Designing an antibody against ribosomal protein uL29

A surface rich in arginine and lysine poses a double problem: its positive charges need partners to replace the water they lose on binding, and its long side chains need something to rest against. The site studied here, on large ribosomal subunit protein uL29 from a Gammaproteobacteria bacterium, is such a surface, made of helical stretches and adjoining loops. All structures and outcomes below were computed, and no experiment backs them.

Target: MSRKNVKERARSLQALRGKTRSELRDELAELRKEQFKLRMASASGQPARPDQHAKAAGKVARVKTVLNEMDRAQAAAGSK

Starting antibody variable domains: VH: DVQLQESGPSLVKPSQTLSLTCSVTGDSISKNPWSWIRKFPGNRLEYMGYVDSSGYTNYNPSLKSRISITRDTSKNQYYLDLNSVTTEDTATYYCANLQNFYWGQGTLVTVSA VL: DIVLTQSPATLSVTPGNSVSLSCRASQSIELALHWYQQKSHESPRLLIKYDDDLASGIPSRFRGRGRGTRFRLSINSVETEDFGMYFCQQAILMPLTFGGGTKLEIK

Folding the sequences together gives this model.
């Protein structure tokens, strides 16, 4: 992984931590739509580049990481 | 010109609740998470937690259930409550926005009988 | 929690000489490391974000380098206004954590 790419991952993670749970869920939904479009293009003979699939999957993973972080923090705070 | 300013008592007795206010000017607390950080004597910094624009909170587990961070968007203020304090909670308390690296000037709170 | 260990605890230097401060993480934090300066009775001042991105208004004599678990802050030709405390902060994992600090003082 290049230094530039590692840094961009760190910046992306921090940007996602600036978002609310609702915003993160909306972004996840948009990323799932993008993944679907990439699969549809491949099935119709216009395949996306492999890095487009990898970039979308990477961002989905980071969004899920932050959402899981939020869920763990709520569990640690206990019941109301 | 974003400014964060801590306010509250400088002396709190053991077993009481330490309560602080952060007043924010130049930016809206309805965006981004807003944090509390404290610096102990001896220069150790501890991240305490944040509240975001939806009211979601994320606390350092080291503080267990003693901490509460709340906000009032109409006043553009957010708050720290730390319950059941001991002398080990004596520190300089900072409010901060770590998305943009804004820090308040800090307020020393001494916990003493 | 990710432990950040800064060394040395105190560093004495004559103005004009160069220094290097160490920050070691207990596990990989990739490039998610920030450096702060704090002078007496002041709030922390951001020097460097994401290991090597110089913050706005910070002189180019400050330079970060590192990756993973080992990070250094270099100050070329230390000036009198550089004396004070220096902290590293990791931003990979919650809770965010800080190093114990290095005091830079005049020799």
């Amino acid at each position: 992984m290049s230094r530039k790419n590692v840094k961009e991952r760190a910046r992306s993670l921090q940007a996602l931590r600036g978002k609310t749970r609702s915003e993160l869920r909306d972004e996840l939904a948009e990323l799932r739509k993008e993944q679907f479009k990439l699969r549809m293009a491949s099935a119709s003979g216009q395949p996306a580049r492999p890095d487009q699939h990898a970039k979308a999957a990477g961002k989905v993973a980071r969004v899920k990481t932050v959402l899981n972080e939020m869920d763990r923090a709520q569990a640690a705070a206990g019941s109301k | 010109d974003v400014q964060l300013q801590e306010s509250g008592p400088s002396l709190v007795k053991p077993s009481q609740t330490l309560s602080l206010t952060c007043s924010v000017t130049g930016d809206s607390i309805s965006k981004n998470p807003w944090s509390w950080i404290r610096k102990f004597p001896g220069n150790r910094l501890e991240y305490m937690g944040y509240v975001d624009s939806s009211g979601y909170t994320n606390y350092n587990p080291s503080l267990k259930s003693r901490i509460s961070i709340t906000r009032d968007t109409s006043k553009n203020q957010y708050y720290l409550d730390l319950n059941s304090v001991t002398t080990e909670d004596t520190a300089t308390y900072y409010c901060a926005n770590l998305q943009n690296f804004y820090w308040g000037q800090g307020t020393l709170v001494t916990v003493s009988a | 929690d990710i432990v950040l260990t800064q060394s040395p605890a105190t560093l004495s230097v004559t103005p004009g000489n160069s220094v290097s401060l160490s920050c070691r993480a207990s596990q990989s934090i990739e490039l998610a490391l920030h450096w702060y300066q704090q002078k007496s009775h002041e709030s922390p001042r951001l020097l460097i974000k994401y290991d090597d991105d110089l913050a706005s208004g910070i002189p180019s004599r400050f330079r970060g380098r590192g990756r993973g678990t080992r990070f250094r802050l270099s100050i070329n030709s230390v000036e009198t206004e550089d004396f004070g405390m220096y902290f590293c902060q990791q931003a990979i994992l919650m809770p965010l954590t800080f190093g114990g600090g290095t005091k830079l003082e005049i020799k």

Residues are numbered sequentially along each chain, without an antibody numbering scheme. Each design was made from, and compared with, the best so far, called the baseline.

The first design was heavy-chain N32->G, in CDR-H1, where the asparagine only grazed target G18. The modelled interaction got weaker. Glycine grazed G18 too, so the contacts offered no explanation.

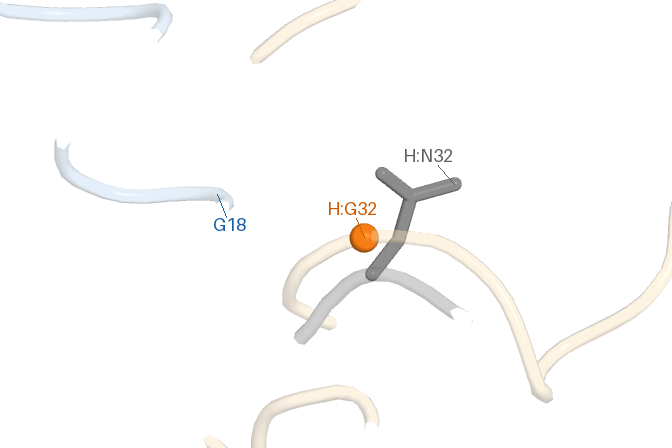
Heavy-chain N32->G beside target G18, with the old side chain gray, the new one orange and target residues blue. Here and below, any dashes link polar atoms that lie close in one sampled model; the text counts only contacts that most of the models share.

Light-chain L96->Y replaced a CDR-L3 leucine that had no lasting contact with the target. This edit was expected to help, and it entered the baseline. The tyrosine hydrogen-bonded to target Q14 and lay against R17. Its longer reach and hydroxyl group probably suited these polar neighbours better than leucine could.

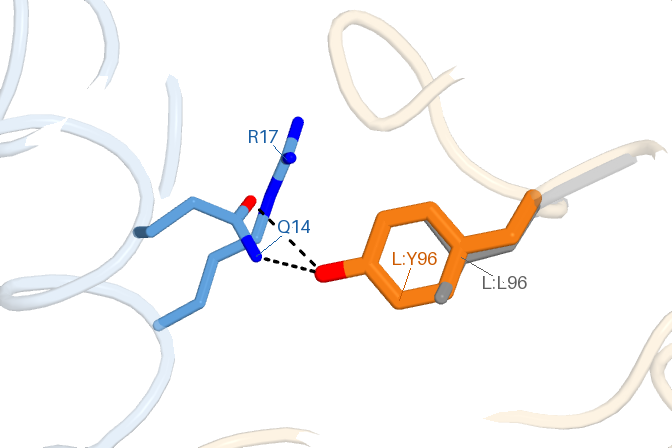
Light-chain L96->Y with target Q14 and R17.

Heavy-chain D52->L changed a CDR-H2 aspartate at the fringe of target K19, T20 and M70. Predicted binding stayed about level, and the baseline stood. Leucine packed against target G18, but gains came with losses, including heavy-chain S54's contact with target T20. These may have cancelled out.

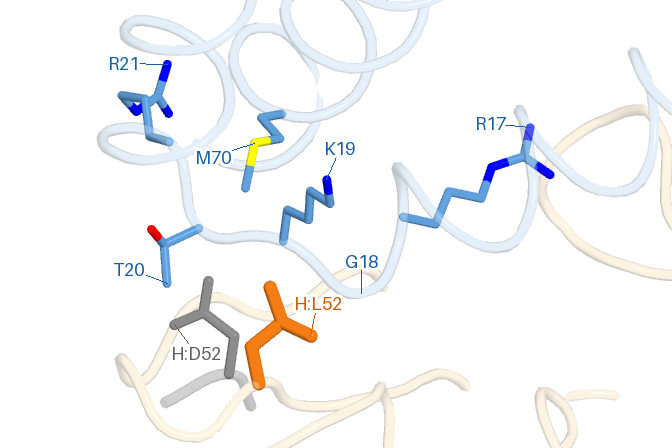
Heavy-chain D52->L with target R17, G18, K19, T20, R21 and M70.

The next design combined heavy-chain N32->G + P33->A with light-chain A91->S + M94->L. On the target, N32 had brushed G18 and P33 had packed against it, while A91 had hydrogen-bonded to R17 through its backbone and M94 had rested on R17 and E69. The modelled interaction got stronger, and all four edits were carried forward.

G32 now made a backbone-to-backbone hydrogen bond with target G18, while A33 made only slight contact. S91 kept the R17 bond and added packing on target Q14, and L94 kept R17 but left E69. Since N32->G alone had been unfavorable, the neighbouring loss of proline may have freed the loop to use glycine's flexibility. No single edit could be credited, however.

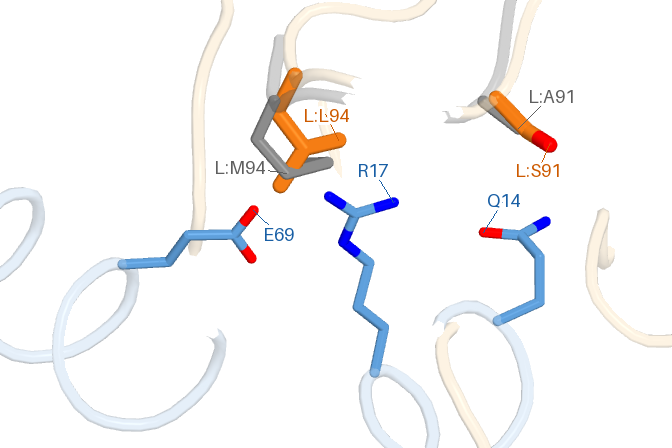
Light-chain A91->S + M94->L with target Q14, R17 and E69.

Heavy-chain Y56->W came with light-chain L31->F + D52->I + I92->L. Y56 had packed on target M70 and A73, and L31 on R3, V6 and K7. D52 had formed salt bridges with target R3 and K7, and I92 a backbone hydrogen bond to R17. The set was expected to hurt badly. No reliable bound arrangement emerged. Removing an acid beside positive charges was a plausible cause, as was crowding by the larger rings.

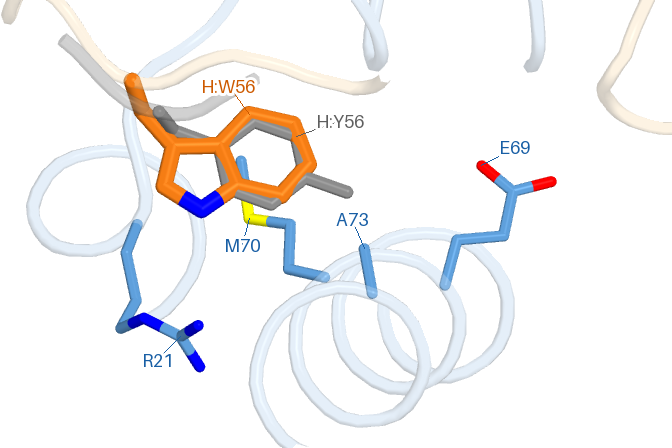
Heavy-chain Y56->W with target R21, E69, M70 and A73.

Heavy-chain N100->K altered a CDR-H3 residue with no steady hold on the target. The modelled interaction was essentially unchanged, and the edit was not kept. Lysine also stayed clear, which probably explains why an extra positive charge was tolerated.

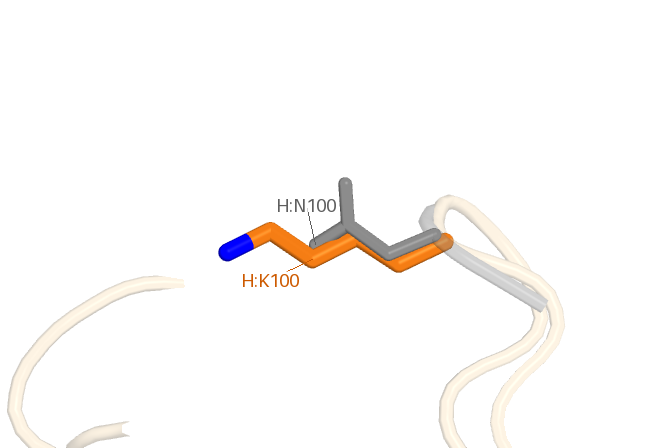
Heavy-chain N100->K, with no target residue near enough to draw.

Heavy-chain Y50->R replaced a CDR-H2 tyrosine that only skimmed target R17. The modelled interaction became much weaker. The arginine packed on R17 and hydrogen-bonded to its backbone, but also brought like charges together. Heavy-chain S53 gained hydrogen bonds to the target backbone, while packing on target K7, Q14 and A73 was lost elsewhere. Repulsion may have contributed, as may the loss of a ring that supported nearby loops.

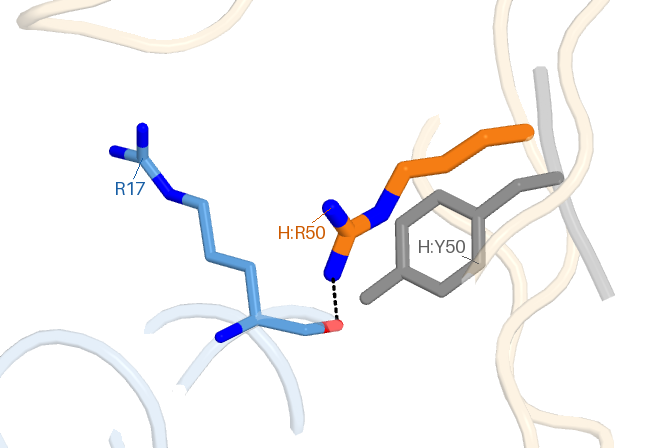
Heavy-chain Y50->R with target R17.

Light-chain L31->V + D52->T + L93->D + L94->F touched all three light-chain CDRs. L31 had covered target R3, V6 and K7, D52 had paired with R3 and K7, L93 had grazed R17, and L94 had packed on it. Predicted binding fell sharply, and the antibody could not be placed with confidence. As in the earlier set that changed L31 and D52, disturbing the grip on R3 and K7 was a likely, though untested, cause.

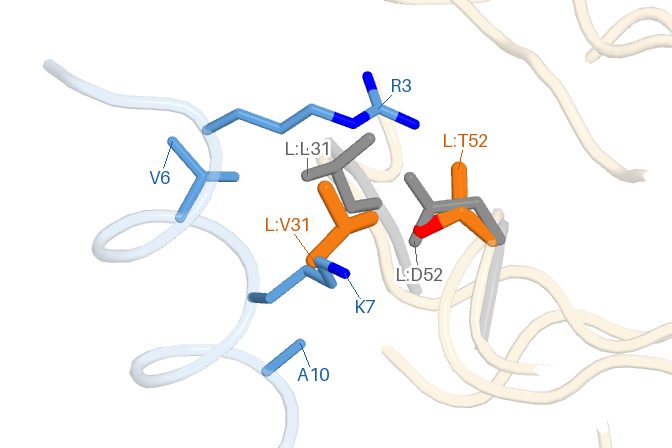
Light-chain L31->V + D52->T, laid onto the baseline pose, with target R3, V6, K7 and A10.

Another design joined heavy-chain S54->R to light-chain E30->S + A32->G + Y96->E. On the target, S54 had rested on T20, E30 had formed a salt bridge with R9, A32 had brushed A10, and Y96 had hydrogen-bonded to Q14 and R17. Together the edits were expected to hurt severely, and they left no dependable model of the complex. Glutamate might look like a natural partner for R17, but it lacks the ring that had packed there. The other edits could also have been responsible.

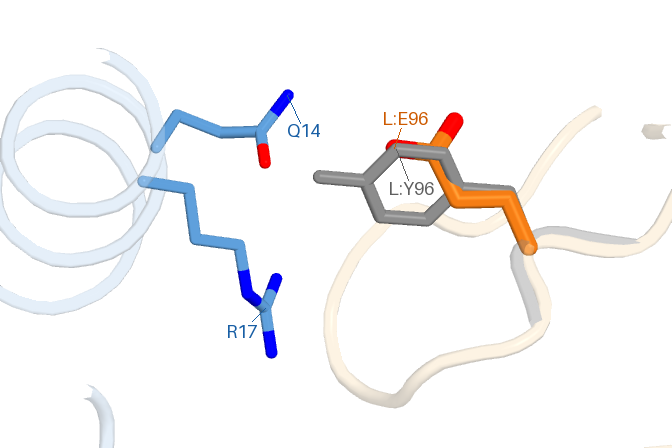
Light-chain Y96->E, laid onto the baseline pose, with target Q14 and R17.

Heavy-chain Y50->V returned to the tyrosine at the edge of target R17. The result was a much weaker modelled interaction. Valine made no lasting contact, light-chain L94 lost its packing on R17, and heavy-chain Y56 shifted from target A73 to R21. Because neutral valine also fared badly, charge could not be the whole story at this position. The tyrosine probably helped hold its neighbours in place.

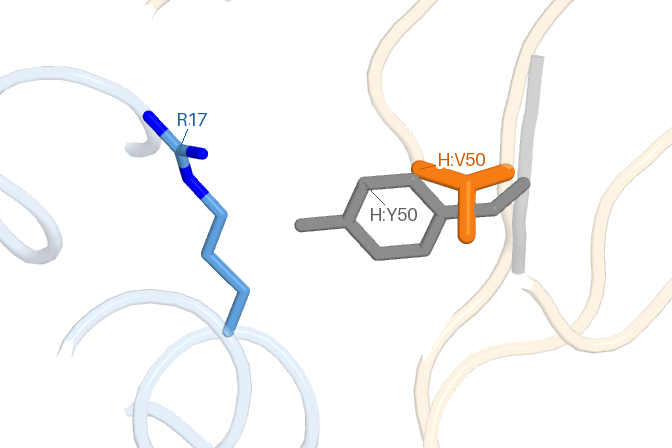
Heavy-chain Y50->V with target R17.

Light-chain L93->Y enlarged a CDR-L3 residue that lightly touched target R17. It made little difference to predicted binding and was set aside. Tyrosine touched R17 just as lightly, suggesting that this side chain lay mostly outside the interface.

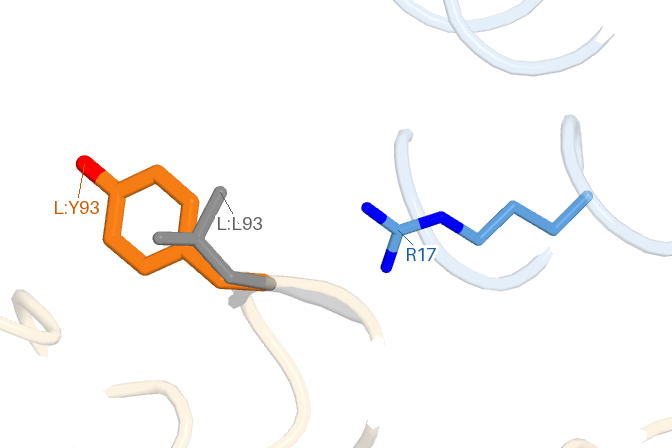
Light-chain L93->Y with target R17.

In heavy-chain K31->S + G32->R + S53->T + Y56->A, K31 had made no steady contact and S53 had grazed target T20. G32 had supplied the backbone bond to target G18, and Y56 the packing on M70 and A73. This combination was expected to hurt. S31, R32 and A56 had no lasting contacts, and T53 only skimmed the target's G18 to T20 stretch. Losing the bond, the ring or both probably outweighed the packing gained elsewhere.

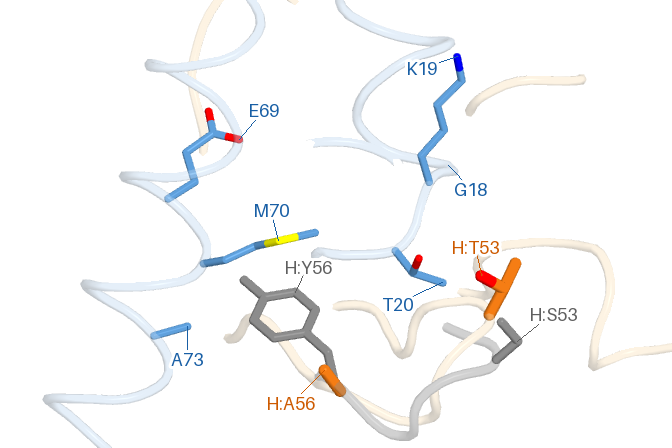
Heavy-chain Y56->A + S53->T with target G18, K19, T20, E69, M70 and A73.

Heavy-chain S54->F put a ring where serine had packed against target T20. The modelled interaction weakened. Phenylalanine touched the same residue and nothing new, so the contacts did not explain the drop. A large hydrophobic group may simply fit poorly beside this polar loop.

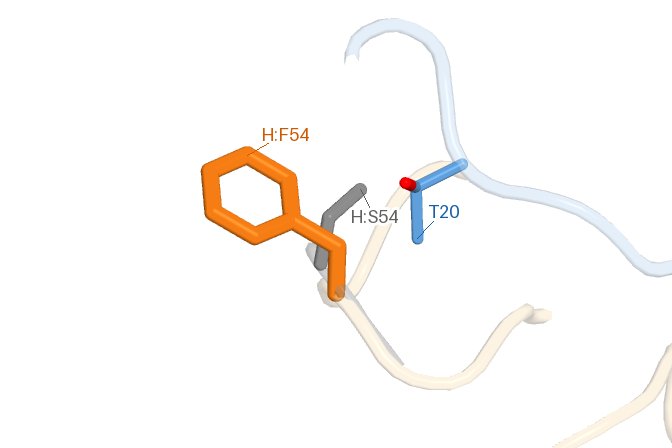
Heavy-chain S54->F with target T20.

Heavy-chain S53->P was then combined with light-chain E30->R + L93->V + L94->R. S53 had been marginally in touch with target T20, and L93 with R17, while E30 had paired with R9 and L94 had lain against R17. Predicted binding was far poorer, with no trustworthy placement on the target. Both new arginines took positions that had faced target arginines, so repulsion was plausible, although proline could also have distorted CDR-H2.

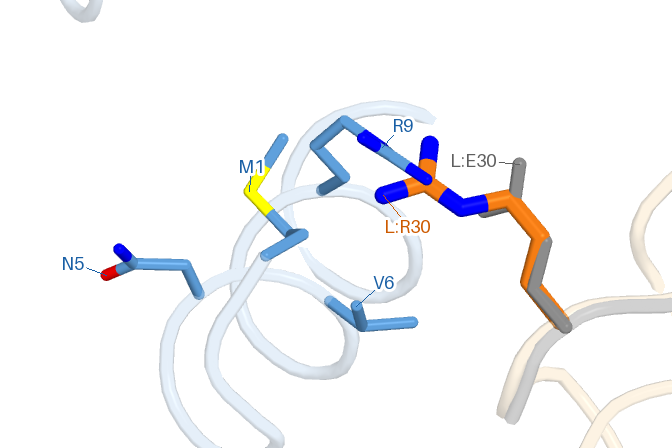
Light-chain E30->R, laid onto the baseline pose, with target M1, N5, V6 and R9.

Heavy-chain Y50->R + N58->R + Q99->G came with light-chain S91->G. Y50 had skimmed target R17, N58 had grazed E69 and A73, and Q99 had brushed Q14, R17 and G18. S91 had packed on target Q14 and hydrogen-bonded to R17. The design was expected to hurt greatly, and its binding geometry remained unresolved. Y50->R had been very damaging alone and may have sufficed here.

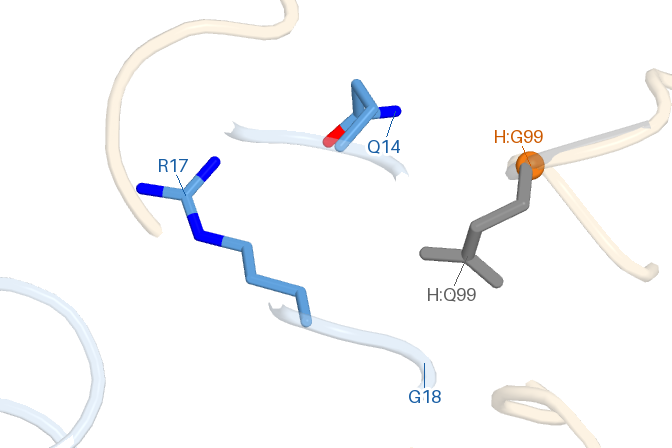
Heavy-chain Q99->G, laid onto the baseline pose, with target Q14, R17 and G18.

Light-chain E30->G removed the CDR-L1 glutamate that formed a salt bridge with target R9. The modelled interaction held about steady, and the baseline was retained. Glycine merely brushed target V6. The bridge apparently added little, perhaps because water served those charges nearly as well.

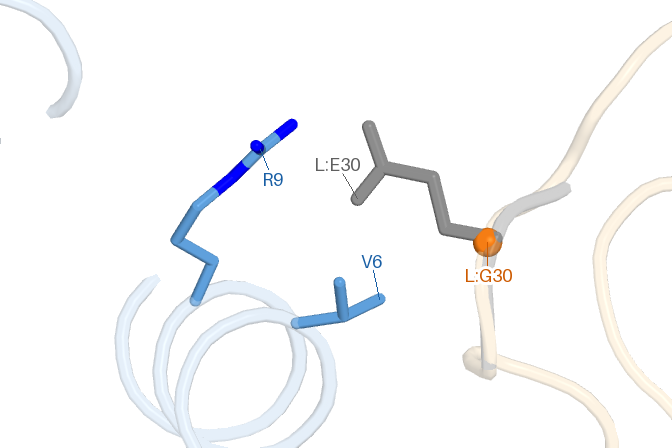
Light-chain E30->G with target V6 and R9.

The best design overall carried heavy-chain N32->G + P33->A and light-chain A91->S + M94->L + L96->Y. Its interface was confidently modelled, and it was predicted to bind better than the starting antibody.

Final sequences: VH: DVQLQESGPSLVKPSQTLSLTCSVTGDSISKGAWSWIRKFPGNRLEYMGYVDSSGYTNYNPSLKSRISITRDTSKNQYYLDLNSVTTEDTATYYCANLQNFYWGQGTLVTVSA VL: DIVLTQSPATLSVTPGNSVSLSCRASQSIELALHWYQQKSHESPRLLIKYDDDLASGIPSRFRGRGRGTRFRLSINSVETEDFGMYFCQQSILLPYTFGGGTKLEIK

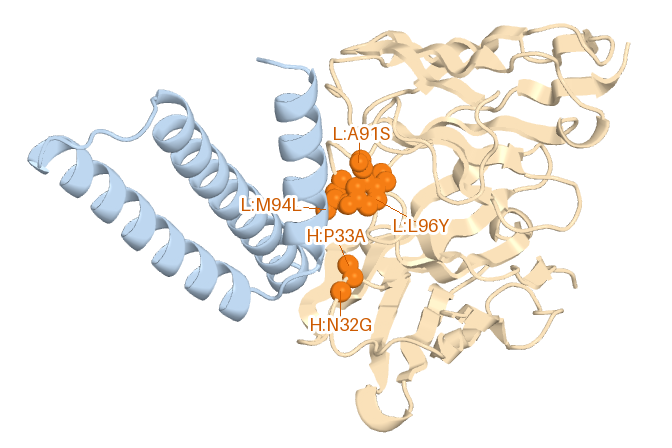
The final complex, with the target pale blue, the antibody pale orange and side chains that differ from the start as orange spheres.

The predictions favor a light-chain surface that meets target R3, K7 and R11 with aspartates D51, D52 and D53, flanked by packing from L31 and Y50, although none of these was edited alone. Around target Q14 and R17, they favor light-chain Y96, which offers both a ring and a hydroxyl, supported by backbone hydrogen bonds from S91 and I92 and packing from L94.

On the heavy chain, they favor tyrosine at position 50 despite its slight contact, and small, polar S54 beside target T20. Less certainly, they favor G32 together with A33 beside target G18, and Y56 against M70 and A73. Light-chain positions 30 and 93 and heavy-chain positions 52 and 100 each tolerated a substitution. The predictions argue against replacing heavy-chain Y50 or putting a bulky ring at heavy-chain 54. From combined edits, they also caution against stripping acid from light-chain CDR-L2 or setting new arginines opposite the target's own.